Biochemist: The target is a bacterial thiamine-binding protein domain-containing protein: MAIVEISVAPLGTGEGGVSRYVAACVELVKASGLNYELTPMGTVIEGEIDELFPLLQRMHEAPFGMAAQRVSTLIKLDDRRDGAAHDLKGKVAVVEDRMKTHPNG

The starting nanobody, numbered sequentially along its chain, is: EVQLVESGGGLVQTGGSLRLSCTASGSILVLIFTGWYRQVPGTQYELVAGIFLSGRTYYEDSVKGRFTISRDNAKNTLYLQMNSLKPEDTGMYYCAGLPIETAKQSWGQGTQVTVSS

Predicted structure:
Amino acid sequence: MAIVEISVAPLGTGEGGVSRYVAACVELVKASGLNYELTPMGTVIEGEIDELFPLLQRMHEAPFGMAAQRVSTLIKLDDRRDGAAHDLKGKVAVVEDRMKTHPNG
Amino acid sequence: EVQLVESGGGLVQTGGSLRLSCTASGSILVLIFTGWYRQVPGTQYELVAGIFLSGRTYYEDSVKGRFTISRDNAKNTLYLQMNSLKPEDTGMYYCAGLPIETAKQSWGQGTQVTVSS
Repeated sequence: MAIVEISVAPLGTGEGGVSRYVAACVELVKASGLNYELTPMGTVIEGEIDELFPLLQRMHEAPFGMAAQRVSTLIKLDDRRDGAAHDLKGKVAVVEDRMKTHPNG
Repeated sequence: EVQLVESGGGLVQTGGSLRLSCTASGSILVLIFTGWYRQVPGTQYELVAGIFLSGRTYYEDSVKGRFTISRDNAKNTLYLQMNSLKPEDTGMYYCAGLPIETAKQSWGQGTQVTVSS
């Protein structure tokens, strides 16, 4: 499970009117079905990596489809895999694989 | 991949009207944003009007009040009603959509609109 914060900033569009670009990104996030929160600085999204990265790419690309010529995108990703949302019991129950989980490392 | 096919272009006098159609090969609802773009010879593409999946619309300032975009979801068709046409509206008009599931925009082949004075 990962949490990403993304800020999509079209550049050179002029006059502070960025509402259509923001709307496109919001529409994409809503359509993804992932949990999200809009913030003043961007959008926070929760999901698995293979769900998040395709969405992030579409969010970055959307302004170009709306006549933007340059986009600056900031992405901060925090990916947690410490077992809280995974089946740790299933992994431990494969006891014959203790050699694998009690690795040389 | 959704294919888009435009129609409805033609020659019209200044002050006249045209209605452009854009039909999708599948559900138009796989597109988060569908719009009409135009290119005047020797210029870059400009977004003229668009409609989001939610139904929210966008219009370029020069066409506000003259052009109306609409979508028929059952027919998978996008329309652009163009009224009070001016010579500067002359150009090749393309329908394009931003898919929900991919980053690549889908483009039609274009339909010519010519407004004579």

Structural biologist: All structures and binding effects here are model predictions, not experimental findings.

Biochemist: What happens with the nanobody mutant S54K/E101K?

Structural biologist: In CDR2, S54 hydrogen-bonds to target E27 through both side chain and backbone, while E101 in CDR3 only grazes target R58. Predicted affinity falls, and the mutant has no reliable placement. Lysine might be too long for the serine's site, or might repel target R58 from position 101; the two effects can't be separated.

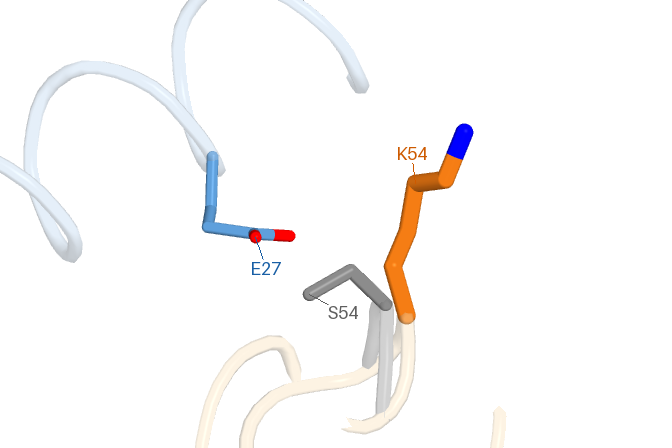
S54K overlaid on the earlier pose near target E27, with the old side chain gray, the new one orange and target residues blue. Only one of the repeated predictions is pictured each time, with dashes for its possible hydrogen bonds; the text counts only contacts that most of the models share.

Biochemist: What about F52E?

Structural biologist: This CDR2 phenylalanine lies against target A23, A24, E27 and M66. The mutant comes out behind in the prediction, with its position uncertain. Glutamate probably suits this largely nonpolar patch poorly, and it brings a negative charge close to target E27.

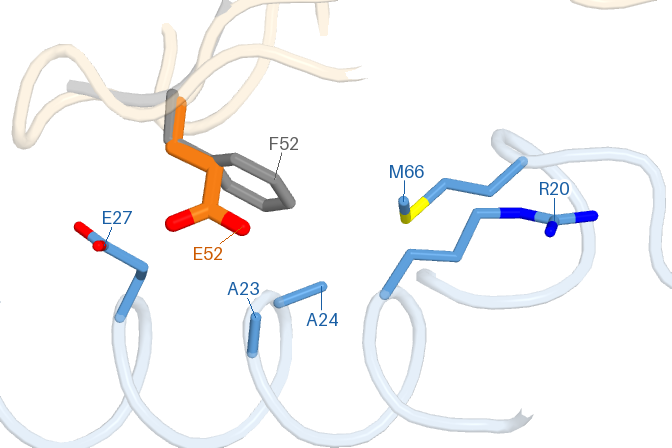
F52E overlaid on the earlier pose, with target R20, A23, A24, E27 and M66.

Biochemist: And S54H?

Structural biologist: It replaces the serine that bonds twice to target E27. The change is computed to be unfavorable, and no dependable complex emerges. Histidine can donate a hydrogen bond too, but its ring may need more room than this site offers.

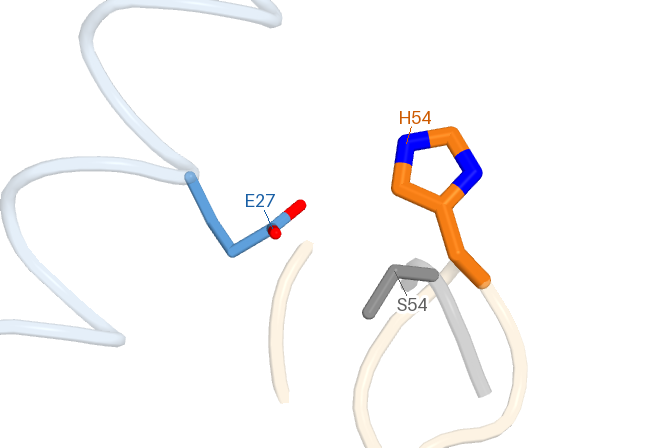
S54H beside target E27.

Biochemist: What does F33A do?

Structural biologist: F33, in CDR1, rests on target M66. Predicted affinity falls sharply, and the model can't settle on a binding mode. Aromatic rings pack well against methionine, and alanine likely leaves a gap there.

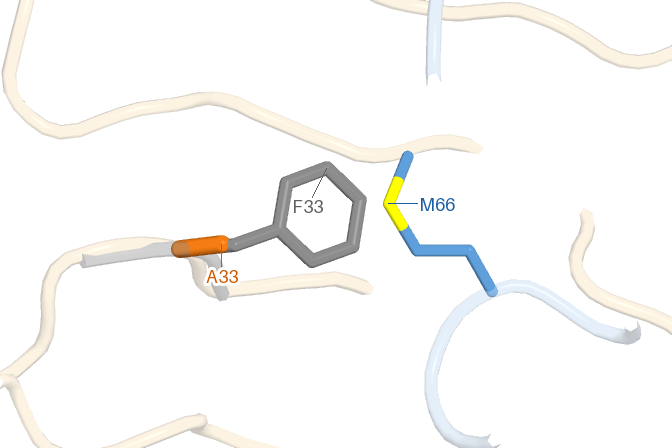
F33A overlaid on the earlier pose, with target M66.

Biochemist: How does Y58N/T102S fare?

Structural biologist: The nanobody's Y58, in CDR2, leans on target R20, and T102 in CDR3 just brushes target R58. The pair is predicted to diminish binding and leaves the pose unresolved. Losing a broad ring against the arginine is a plausible cause, though T102S may contribute.

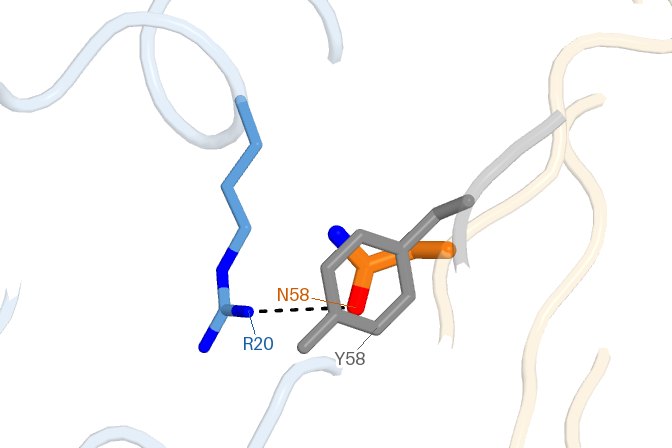
Y58N beside target R20.

Biochemist: And I32K/F52Y?

Structural biologist: I32 in CDR1 contacts target E27 and L28, and F52 covers the patch around target A23 and A24. This mutant comes out far behind in the prediction, without a trustworthy pose. Both changes add polar groups to hydrophobic packing sites, so either could be costly.

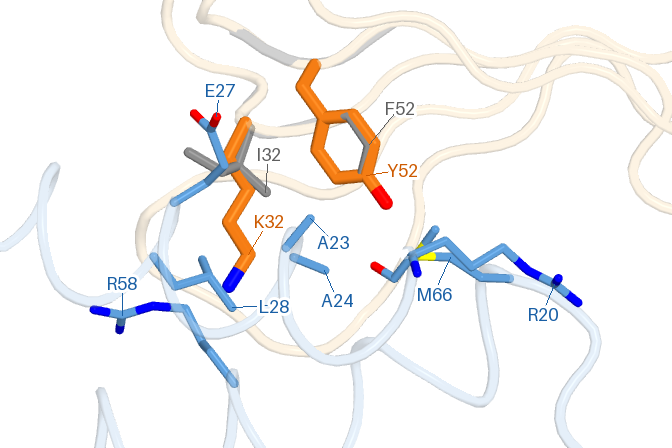
F52Y and I32K overlaid on the earlier pose, with target residues including A23, A24, E27 and L28.

Biochemist: What about L98Q?

Structural biologist: L98, in CDR3, sits against target A62. Predicted affinity rises greatly, making this the best design so far. The glutamine hydrogen-bonds to target R58 and to the backbone of target A62, and the backbones of nanobody P99 and T102 gain bonds to target R58 too. An amide can both donate and accept hydrogen bonds, which likely lets it anchor the loop to this helix as leucine cannot.

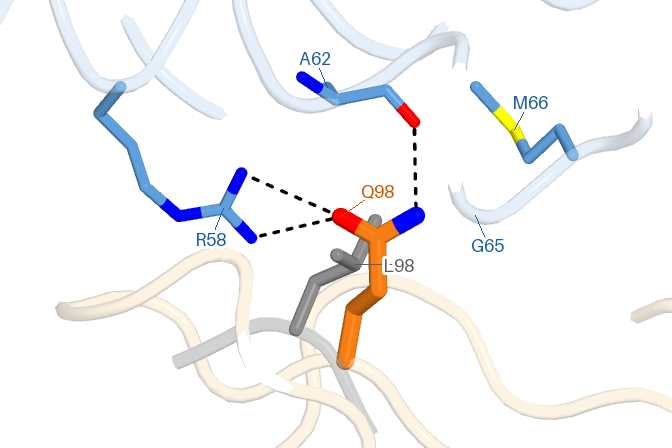
L98Q with target R58, A62, G65 and M66.

Biochemist: With Q98 carried forward, what does A103K do?

Structural biologist: A103, also in CDR3, nestles against target R58 and E61. The change is computed to be strongly unfavorable, and the nanobody can't be placed with confidence. Lysine could in principle pair with the glutamate, but its length, and its charge next to the arginine, probably outweigh that.

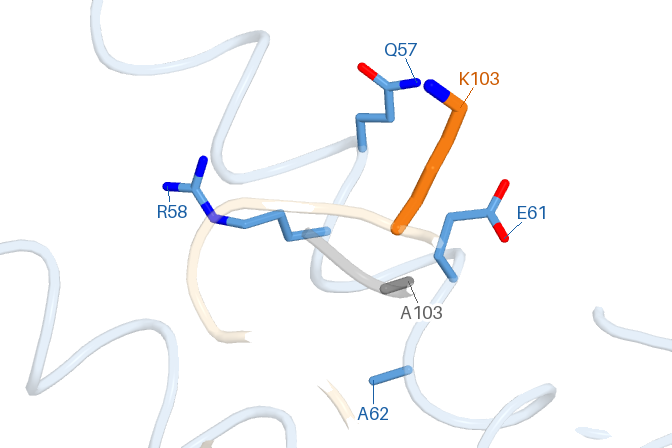
A103K with target Q57, R58, E61 and A62.

Biochemist: And A103I?

Structural biologist: Here a branched hydrophobic group replaces the methyl facing target R58 and E61. The mutant comes out behind in the prediction. Isoleucine keeps both contacts and reaches target Q57, but nanobody Q98 loses its bonds to target R58 and A62, and P99 loses its bond to target R58. Extra bulk seems to displace the loop.

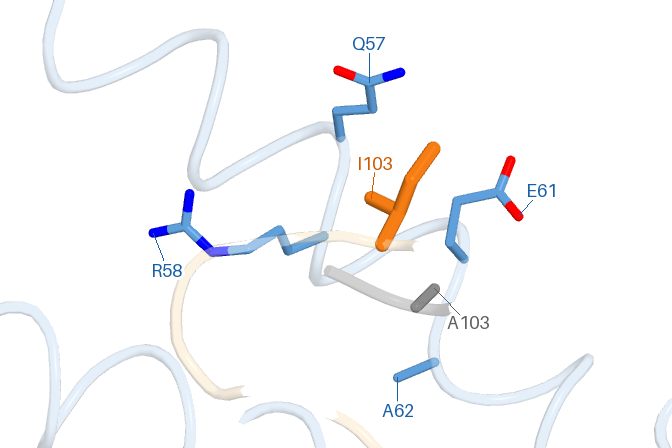
A103I with target Q57, R58, E61 and A62.

Biochemist: How about Y58F/Q105W?

Structural biologist: In the best design so far, Y58 both contacts and hydrogen-bonds to target R20, while Q105 in CDR3 lies against target G65 and bonds to its backbone. The pair is predicted to diminish binding greatly. Both new rings keep the packing but not the hydrogen bonds. Nanobody Q98 and P99 also lose their earlier bonds, although Q98 finds the backbone of target R58. The polar losses likely matter, but neither change can be singled out.

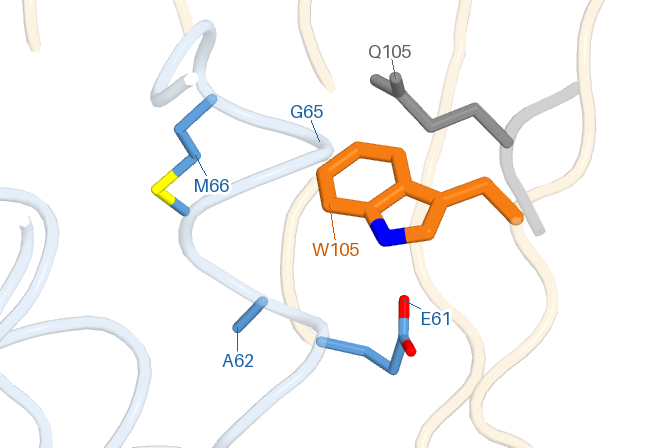
Q105W with target E61, A62, G65 and M66.

Biochemist: What does S54H do now that Q98 is present?

Structural biologist: S54 still makes both bonds to target E27. Predicted affinity falls steeply this time, again with no reliable pose. The new CDR3 bonds apparently can't offset a bulky ring here.

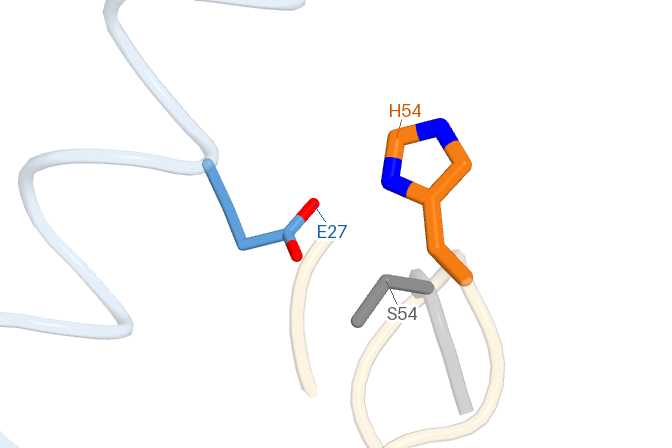
S54H in the Q98 design, beside target E27.

Biochemist: And R56L?

Structural biologist: R56, in CDR2, rests against target A23. The change is computed to be unfavorable. Leucine hardly reaches that alanine, so the arginine's length may be useful. In CDR3, Q98 also loses its bonds to target R58 and A62, and A103 its contact with target R58, distant effects that the local contacts don't explain.

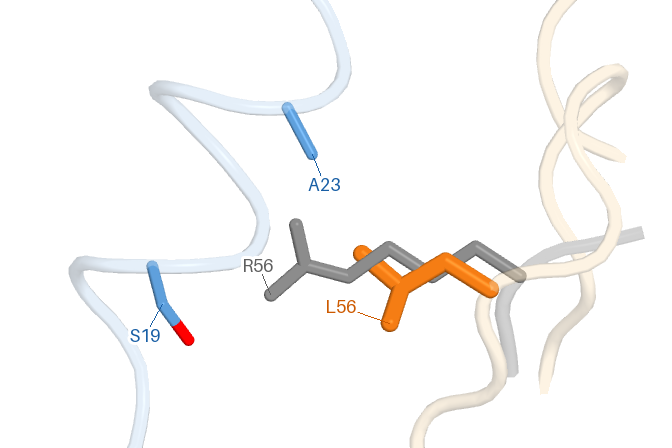
R56L with target S19 and A23.

Biochemist: What happens with I32L/L53I?

Structural biologist: I32 packs against target E27 and L28, while L53 in CDR2 only skims target E27. The mutant comes out ahead in the prediction and becomes the best design so far. Both positions keep much the same contacts, nanobody Q98 gains packing against target R58, and S54 loses its backbone bond to target E27. Shifting the branch points may refine the fit, but the contacts don't clearly explain the gain or say which change brings it.

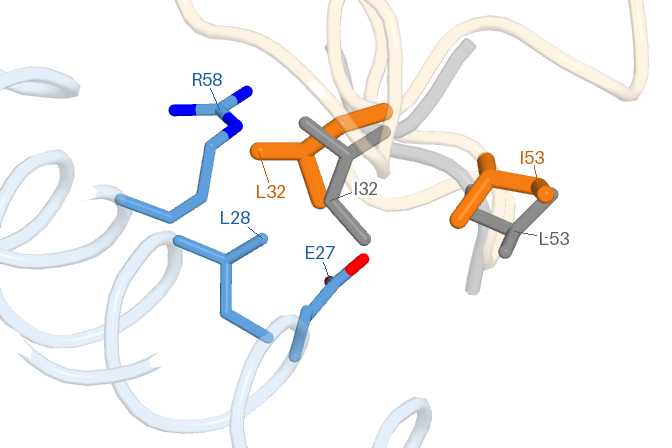
I32L and L53I with target E27, L28 and R58.

Biochemist: Keeping both, what about A103M/Q105N?

Structural biologist: A103 touches target R58 and E61, and Q105 contacts target G65 and bonds to its backbone. Together the changes are computed to be highly unfavorable. Methionine adds a contact with target A62, while the shorter asparagine keeps the bond but loses the packing. Crowding at 103 would fit the earlier mutants, though the reduced reach at 105 could also count.

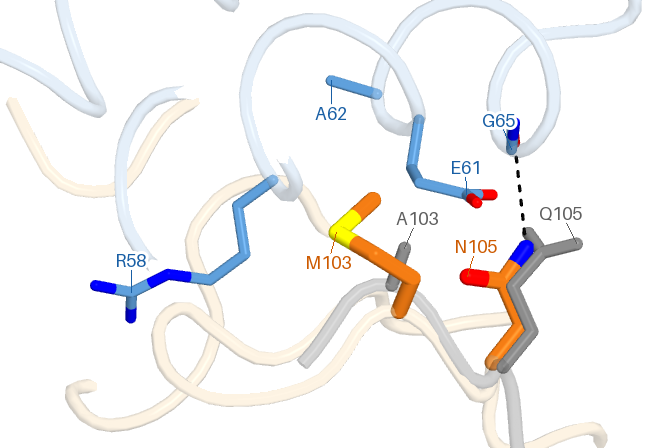
A103M and Q105N with target R58, E61, A62 and G65.

Biochemist: And Y58G/Q98A?

Structural biologist: Y58 packs and hydrogen-bonds with target R20, and Q98 does both with target R58 and A62. Predicted affinity falls a long way, and no convincing complex forms. Neither small replacement can make those side-chain bonds, so the nanobody probably loses its hold at two separate sites.

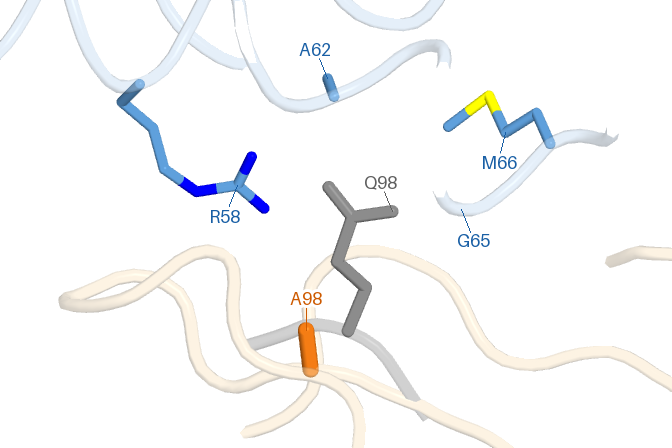
Q98A overlaid on the earlier pose, with target R58, A62, G65 and M66.

Biochemist: What does F52L do?

Structural biologist: The ring now spans target R20, A23, A24, E27 and M66. The change is predicted to boost binding, so this is the best design so far. Leucine touches only the two alanines, but nanobody L32 now reaches target A24 and I53 packs against target E27. Framework L47 moves from target M66 to A67, and S54 gives up its remaining bond to target E27. A smaller, still nonpolar side chain may let its neighbors settle closer.

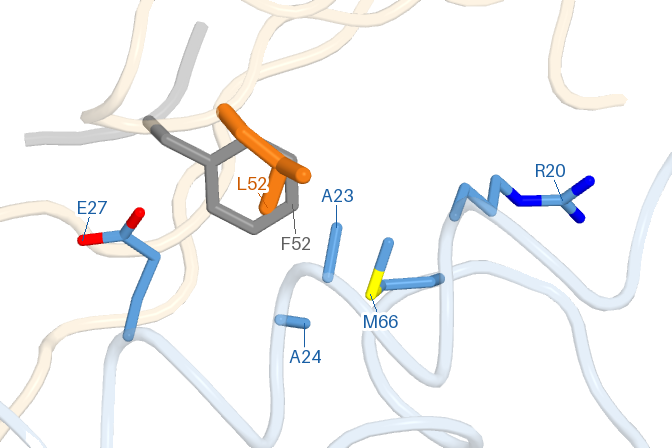
F52L with target R20, A23, A24, E27 and M66.

Biochemist: With L52 in place, how does Q98L fare?

Structural biologist: Q98 bonds to target R58 and to the backbones of target A62 and G65, and packs against the first two. The reversion comes out behind in the prediction. Leucine only packs, against target A62 and G65, and nanobody P99 and T102 lose their backbone bonds to target R58. This supports the idea that the amide organizes the loop.

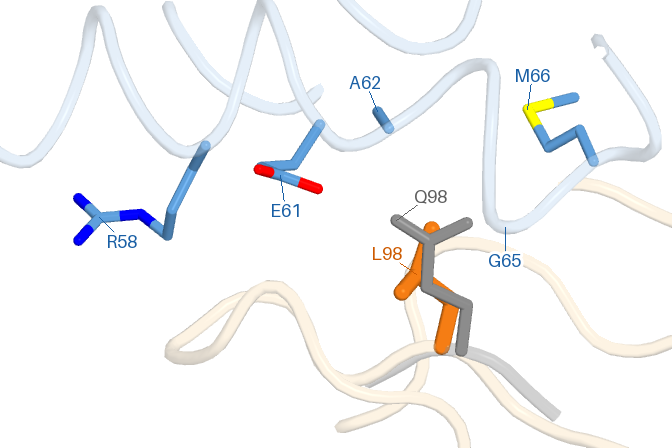
Q98L with target R58, E61, A62, G65 and M66.

Biochemist: And Y58L/A103I?

Structural biologist: Y58 lies against target R20, and A103 against target E61. The pair is predicted to diminish binding severely. Leucine keeps the arginine contact and isoleucine spreads across target Q57, R58 and E61, but nanobody Q98 loses its hold on target R58 and its bond to target A62. That echoes A103I alone, though losing the tyrosine may add to the cost.

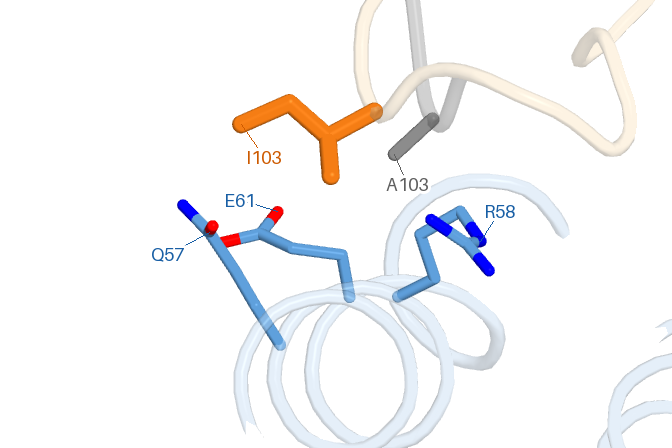
A103I with target Q57, R58 and E61.

Biochemist: Which design is best overall?

Structural biologist: The one carrying I32L/F52L/L53I/L98Q, which comes out far ahead of the start in the prediction and has a confidently modelled interface. Its sequence is: EVQLVESGGGLVQTGGSLRLSCTASGSILVLLFTGWYRQVPGTQYELVAGILISGRTYYEDSVKGRFTISRDNAKNTLYLQMNSLKPEDTGMYYCAGQPIETAKQSWGQGTQVTVSS

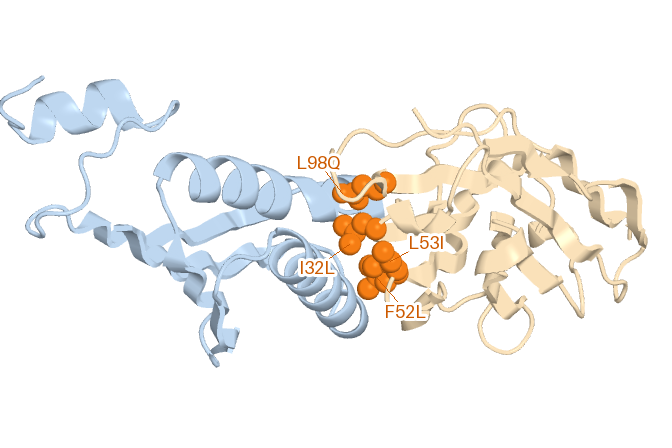
The final complex, with the target pale blue, the nanobody pale orange and the changed side chains as orange spheres.

Biochemist: What does this target want from a binder?

Structural biologist: The predictions favor hydrogen bonds on one helix and nonpolar packing on another. Along the target helix from R58 to M66, they favor glutamine at nanobody position 98, supported by backbone bonds from P99, I100 and T102 to target R58. Nanobody F33 should stay against target M66, and 103 is best left as alanine. Framework Y37 and Q105 bond to the backbone of target G65.

Along the target helix from R20 to L28, the predictions favor aliphatic side chains: leucine at nanobody position 52, and leucine at 32 paired with isoleucine at 53. Serine suits 54, probably for its small size, since its hydrogen bonds disappear as the design improves. Arginine at 56 is preferred over leucine. Nanobody Y58 and Q105 look worth keeping, although neither is ever changed alone.

The things to avoid are bulk at 54 or 103, a negative charge at 52, and stripping away the ring at 33 or the amide at 98. Extra contacts are not in themselves a predicted gain, especially when they cost CDR3 its hydrogen bonds.